Client: What surface does this antibody Fv cover on its target, the IS66 Orf2 like protein from Chitinophaga?

Consultant: It covers a helical stretch and the loops on either side. All structures and binding outcomes here are computed by a model, not measured.

Client: Here is the target sequence: MLSLAGYNFYLYTHHTDMRMGINGLSAIVRNMMDQDPLNRGVSYLFFNGRRTQVKMLAFEGDGHALYHKRLAQGTFGTPVYD

And here is the starting antibody: VH: QVQLVQSGAEVKKPGESVKVSCKASGYTFTYYFSHWVRQAPGQGLEWMGWIHPGEGFTQYNEKFKGRVTITADKSTSTAYMELSSLRSEDTAVYYCARLQVRRAYWGQGTTVTVSS VL: DIQMTQSPSSLSASVGDRVTITCKASQNIYKGLAWYQQKPGKAPKLLISSASTLQSGVPSRFSGSGSGTDFTLTISSLQPEDFATYFCQQNESLLFTFGQGTKVEIK

Predicted starting complex, target first:
Amino acid sequence: MLSLAGYNFYLYTHHTDMRMGINGLSAIVRNMMDQDPLNRGVSYLFFNGRRTQVKMLAFEGDGHALYHKRLAQGTFGTPVYD
Amino acid sequence: QVQLVQSGAEVKKPGESVKVSCKASGYTFTYYFSHWVRQAPGQGLEWMGWIHPGEGFTQYNEKFKGRVTITADKSTSTAYMELSSLRSEDTAVYYCARLQVRRAYWGQGTTVTVSS
Amino acid sequence: DIQMTQSPSSLSASVGDRVTITCKASQNIYKGLAWYQQKPGKAPKLLISSASTLQSGVPSRFSGSGSGTDFTLTISSLQPEDFATYFCQQNESLLFTFGQGTKVEIK
């Protein structure tokens, strides 16, 4: 069971191709967000251009978990910047 | 030590294709995007595209309208850039690069000359 | 595409001069801007990342400032080895774009 309670969330602010898996998204974290994809207690958020899909990448200590949600209708709201 | 070593200079005629190689060493090739950037004589730098070698995913500058193809061979840690339907304005130095927000590593450049 | 407009295109300066180069983005890139130095026949060298962070080994006379759309590279006291072409580059988007370059020449 995936639990993200207490995680800090970081938004990648540019459109992401949802065909990218764990390795590709980890490369974005490493190369474009200047962060370590192995950081514990951190989750990284990625949206497609239409904002109909989100992927969330989290390191759980023994591996990465990738959560992928696609809306049946509508779009995700505009992210709040920290 | 990170190194990017490119193939040698090419002389081509209009309408031909060129394929430039870039051998990476000193890092895990599949962890980083491999970029291609060109520079025409006396001109600025022009980004052409990137590949993620681990998944084979690519993104290209729209200017090249499907003339550019970027590939990678994980077993040899080598990236390739192929530019087809060459024109005289494609005469440039072509660089491969590992570009990150806080780090950059560049190949030595490959001169491609397109002459009629 | 995010367009990067650099100015001036060239300038002449003497050793010891303060040099300022500007770069303007066509849309907000936050601090997603890098500055490169390039000498003839050589690949570009990264000087400054994230608008203002100096790369290891780059002299402290180089500094960068700005965020959003307006950015500046400053060389506080120009040295002989600083005669080169300087490029800004946005990396806020994975569709990278470069400024046209600024050639700094000896007066």

Numbering runs sequentially along each chain, without an antibody numbering scheme. What does heavy-chain Q100T do?

Consultant: Q100, in CDR-H3, rests against target N31. The mutation is predicted to improve binding, so this candidate becomes the working design. Threonine keeps that contact, while heavy-chain F33 gains a backbone hydrogen bond to N31. The shorter, branched side chain may help the loops settle around the helix.

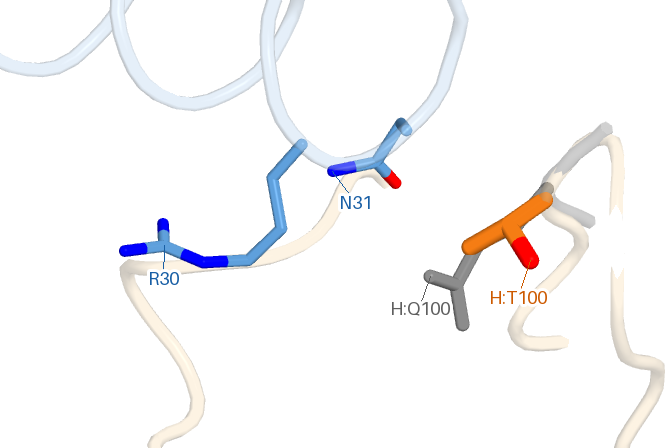
Heavy-chain Q100T near target R30 and N31, with the old side chain gray, the new one orange and target residues blue. Throughout, dashed lines are the polar contacts of just the one model drawn; a bond that most other predictions lack is treated as absent in the text.

Client: What about heavy-chain H52E?

Consultant: H52, in CDR-H2, touches target N23 and G24. Predicted affinity rises sharply, and we keep the mutation. Glutamate lies against target G24 and A27. Its flexibility or negative charge may suit this spot, though the contacts alone don't explain so large a gain.

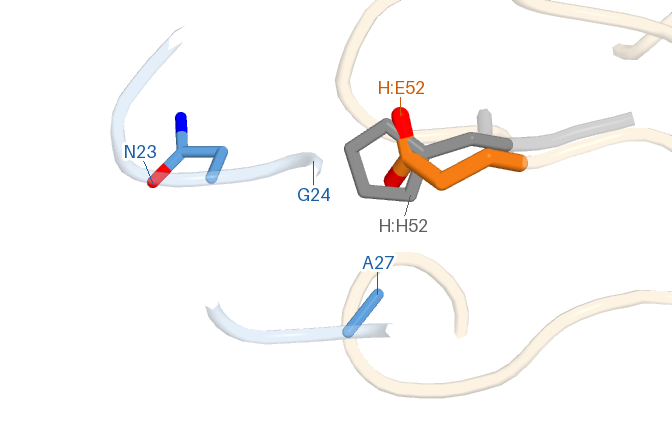
Heavy-chain H52E with target N23, G24 and A27.

Client: And heavy-chain E52R?

Consultant: E52 meets target G24 and A27. This candidate scores far below the working design, so glutamate stays. Arginine touches only A27, and heavy-chain E55 loses hydrogen bonds to the backbone of target G21 and N23. A longer, positive side chain probably disturbs that neighboring anchor.

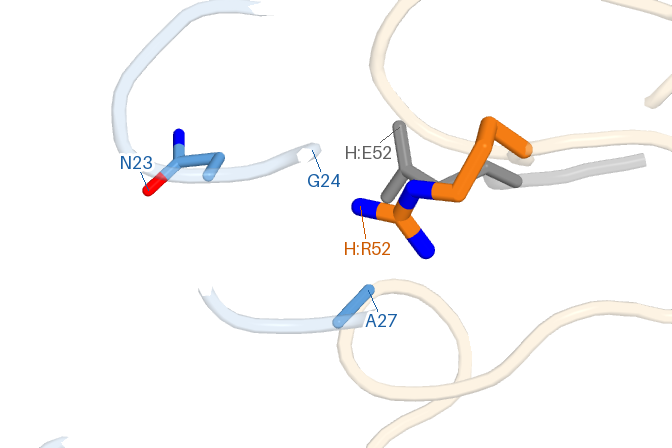
Heavy-chain E52R with target N23, G24 and A27.

Client: How do light-chain E92D and L94G fare together?

Consultant: In CDR-L3, E92 hydrogen-bonds to target H14, and L94 touches target M32. Predicted binding is essentially unchanged, and neither is adopted. Both smaller residues only graze the target, but heavy-chain Y31 and Y32 gain contacts with target R30, and F33 with M32, which may compensate.

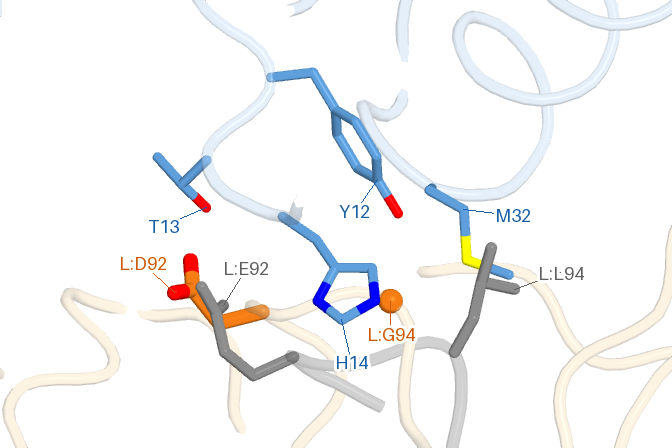
Light-chain E92D and L94G with target Y12, T13, H14 and M32.

Client: What happens with heavy-chain Y31W and F57I?

Consultant: Y31 leans on target R30 and forms a backbone hydrogen bond to N31; F57 covers target D17, R19 and M20. The pair outperforms the working design in silico and is carried forward. Tryptophan preserves tyrosine's contacts, isoleucine retains R19 and M20, and heavy-chain F33 now reaches M20. A broader ring against arginine or a closer fit around methionine could help, but neither mutation can be credited alone.

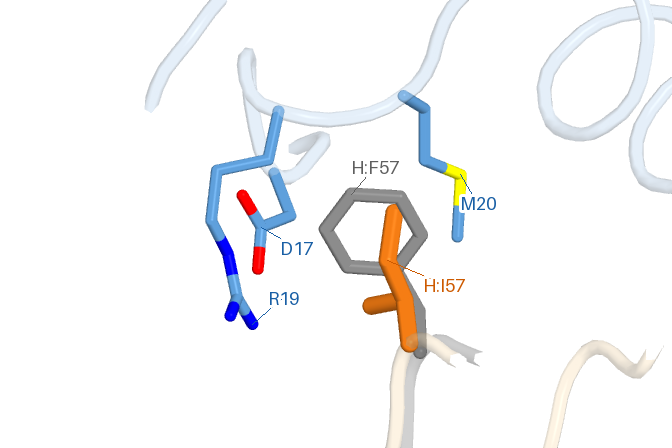
Heavy-chain F57I with target D17, R19 and M20.

Client: What does light-chain E92Y do?

Consultant: E92 now hydrogen-bonds to target T13 and H14. Predicted affinity holds about level, and we retain glutamate. Tyrosine touches H14 without those bonds, while heavy-chain T58 gains a backbone hydrogen bond to target R19. The lost bonds may be worth little, or the new one may offset them.

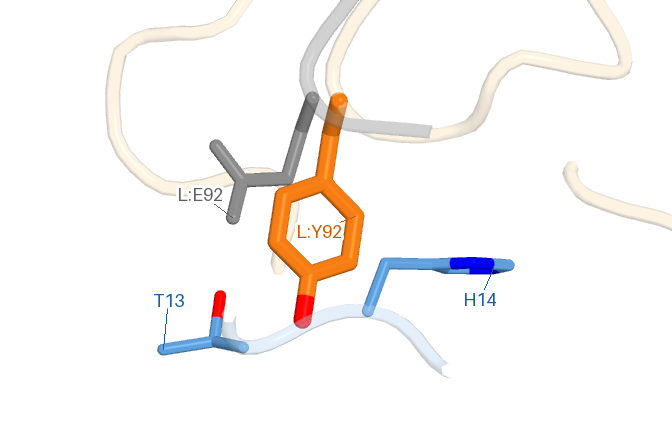
Light-chain E92Y with target T13 and H14.

Client: And light-chain L94M?

Consultant: L94 sits against target I28 and M32. The candidate scores about the same, so leucine remains. Methionine keeps both contacts and adds target Y12, while light-chain E92 loses its bond to T13. Either flexible aliphatic side chain seems to suit this hydrophobic patch.

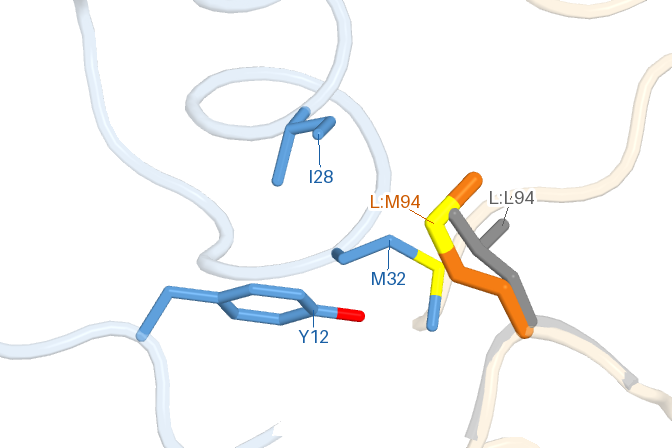
Light-chain L94M with target Y12, I28 and M32.

Client: What about light-chain E92D alone?

Consultant: E92 has its hydrogen bonds to target T13 and H14. Predicted binding hardly moves, and the working design stands. The shorter aspartate still bonds to H14 but no longer to T13, suggesting that the T13 bond contributes little.

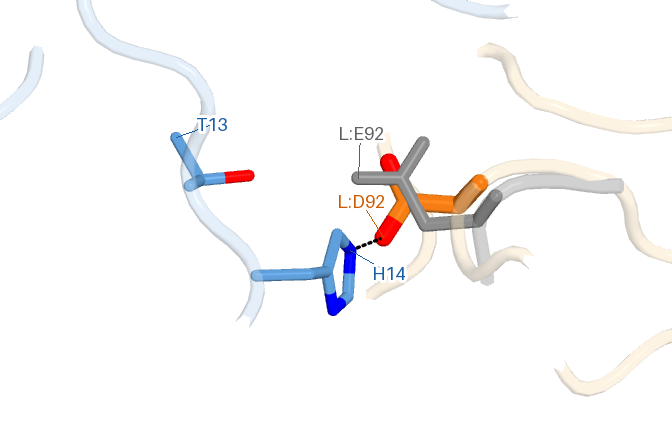
Light-chain E92D with target T13 and H14.

Client: How about heavy-chain E52D with light-chain F96M?

Consultant: E52 contacts target G24, and F96 contacts target M32. Predicted affinity falls steeply, so both are dropped. Aspartate only brushes target M20 and G24, while methionine still meets M32. The shorter acid may lack reach, or losing the aromatic ring may loosen the fit; the pair cannot separate these explanations.

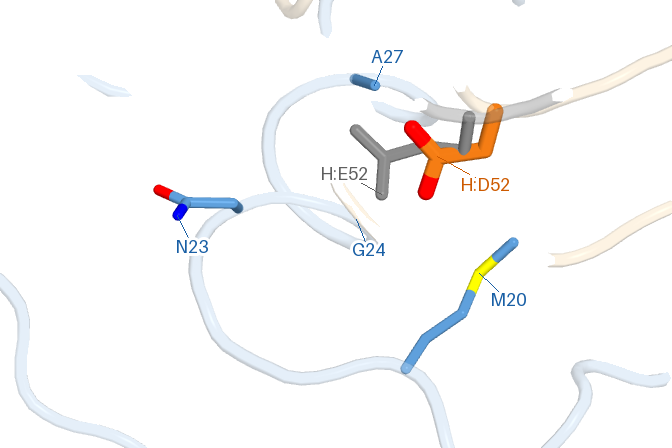
Heavy-chain E52D with target M20, N23, G24 and A27.

Client: What does heavy-chain Y32M do?

Consultant: Y32, in CDR-H1, lies against target N31. The mutation is predicted to impair binding, and tyrosine stays. Methionine makes only glancing contact with N31, so the flat ring probably supports that asparagine better than a flexible chain does.

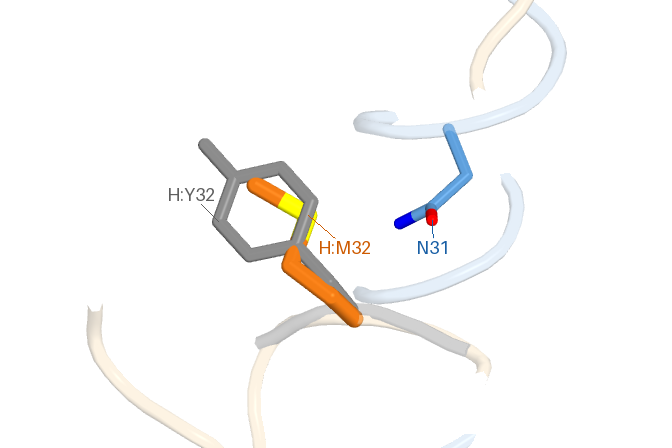
Heavy-chain Y32M with target N31.

Client: And heavy-chain L99H with V101W?

Consultant: L99 just skims target N31; V101 shares a backbone-to-backbone hydrogen bond with it and touches target M32 and D34. This candidate underperforms in silico and is set aside. Histidine remains peripheral, while tryptophan keeps the bond and D34 but loses M32. The large ring may fit poorly, though histidine could also unsettle the loop.

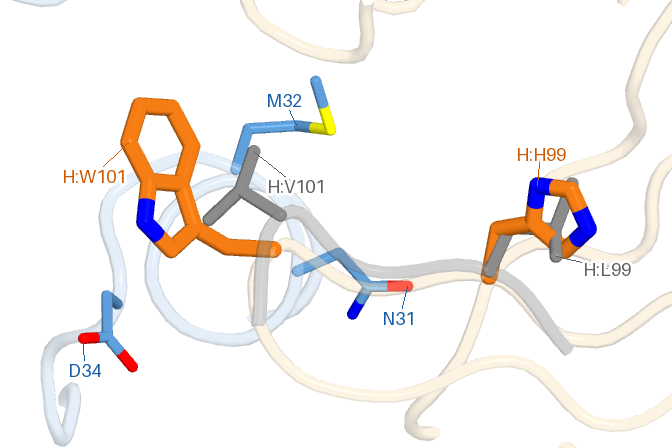
Heavy-chain V101W and L99H with target N31, M32 and D34.

Client: What about heavy-chain I57L and T100L?

Consultant: I57 contacts target R19 and M20, and T100 contacts target N31. Predicted binding is reduced, so we keep neither. The leucines meet the same partners, but light-chain E92 loses its hold on target H14. Branching next to the backbone, which both old residues have, may matter for loop shape, though the contacts leave the cause unclear.

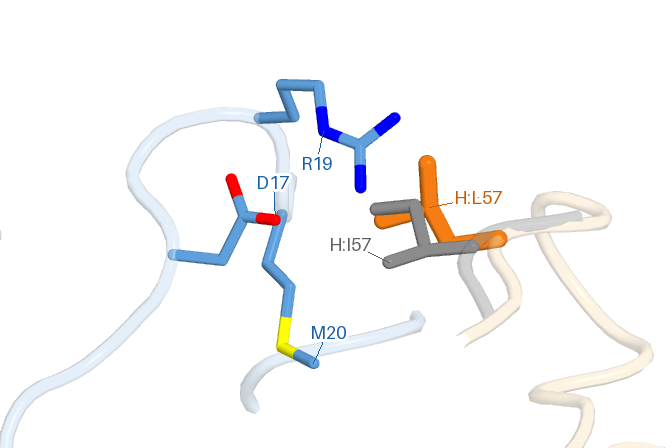
Heavy-chain I57L with target D17, R19 and M20.

Client: How do heavy-chain W50Y and light-chain Y30S fare?

Consultant: W50 rests on target M20, while Y30 has no persistent target contact. Predicted binding is improved, and both join the working design. Tyrosine keeps M20, and serine also stays clear of the target. Heavy-chain T58 gains a backbone hydrogen bond to target R19, and Q59 bonds to D17, although light-chain E92 lets go of H14. The smaller ring may let CDR-H2 approach more closely, but its effect isn't isolated.

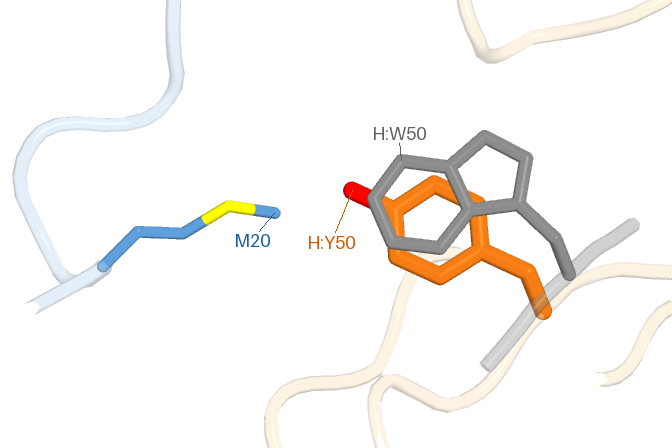
Heavy-chain W50Y with target M20.

Client: And heavy-chain E52F with Q59A?

Consultant: E52 touches target G24, and Q59 hydrogen-bonds to target D17. The candidate scores below the working design, which we retain. Phenylalanine spreads across target N23, G24 and A27, but alanine gives up D17, and heavy-chain Y50 loses M20. Crowding by the ring, the missing charge or the lost bond could each contribute.

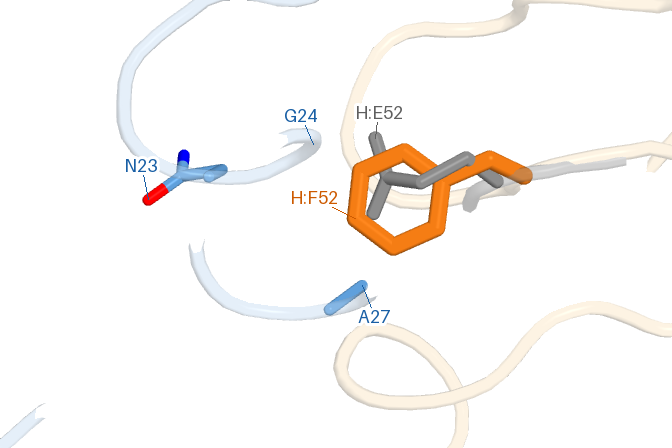
Heavy-chain E52F with target N23, G24 and A27.

Client: What does light-chain L94F do?

Consultant: L94 again sits against target I28 and M32. Predicted affinity falls, so leucine stays. Phenylalanine keeps both and adds Y12; light-chain E92 regains target H14 as S93 loses it. Since methionine is tolerated here, as is glycine alongside E92D, rigid bulk is a plausible problem.

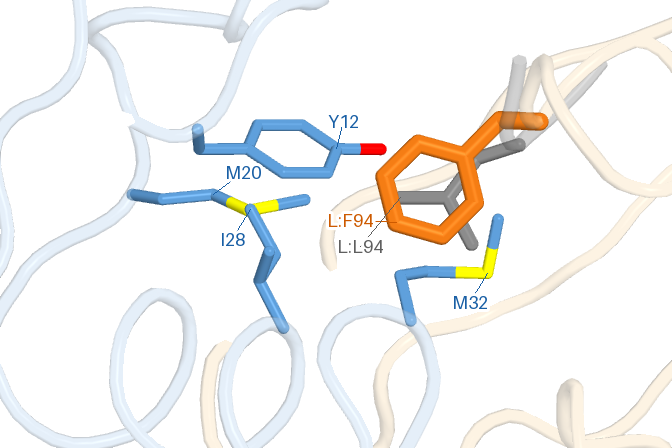
Light-chain L94F with target Y12, M20, I28 and M32.

Client: Which design is best overall?

Consultant: It carries heavy-chain Y31W, W50Y, H52E, F57I and Q100T, plus light-chain Y30S. It scores far above the start, with a confidently predicted interface.

Its sequence is: VH: QVQLVQSGAEVKKPGESVKVSCKASGYTFTWYFSHWVRQAPGQGLEWMGYIEPGEGITQYNEKFKGRVTITADKSTSTAYMELSSLRSEDTAVYYCARLTVRRAYWGQGTTVTVSS VL: DIQMTQSPSSLSASVGDRVTITCKASQNISKGLAWYQQKPGKAPKLLISSASTLQSGVPSRFSGSGSGTDFTLTISSLQPEDFATYFCQQNESLLFTFGQGTKVEIK

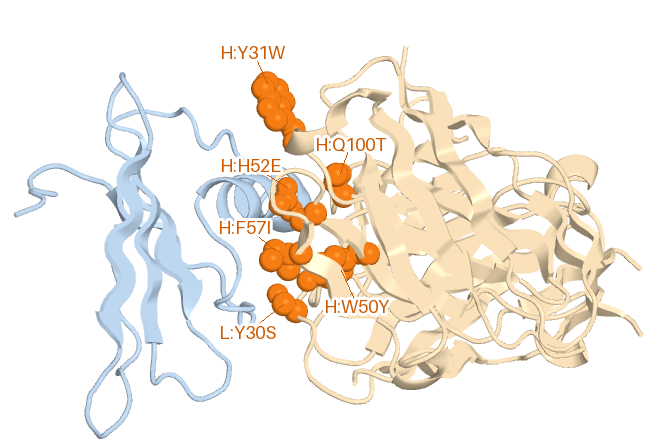
The whole final complex, with the target pale blue, the binder pale orange and side chains that differ from the start as orange spheres.

Client: So what does this target want from a binder?

Consultant: The predictions favor a heavy-chain grip on the helix. Target N31 is surrounded by aromatic residues at heavy-chain 31 to 33 and a compact T100, with backbone hydrogen bonds from W31, F33 and V101. Heavy-chain R102 forms a salt bridge with target D34, though no candidate tests its value.

At the helix's other end, they favor glutamate at heavy-chain 52, the clearest single gain, alongside E55, which bonds to the target backbone from G21 to G24. Heavy-chain Y50 and I57 offer hydrophobic cover for target M20, while T58 and Q59 bond to R19 and D17. Light-chain L94 and F96 provide nonpolar contact with target M32, whereas light-chain 92 tolerates several side chains.

The predictions argue against arginine at heavy-chain 52, methionine at heavy-chain 32 and phenylalanine at light-chain 94. Aspartate or phenylalanine at heavy-chain 52 and tryptophan at heavy-chain 101 also warrant caution, though each appears only in a pair. Touching more of the target does not by itself improve predicted binding.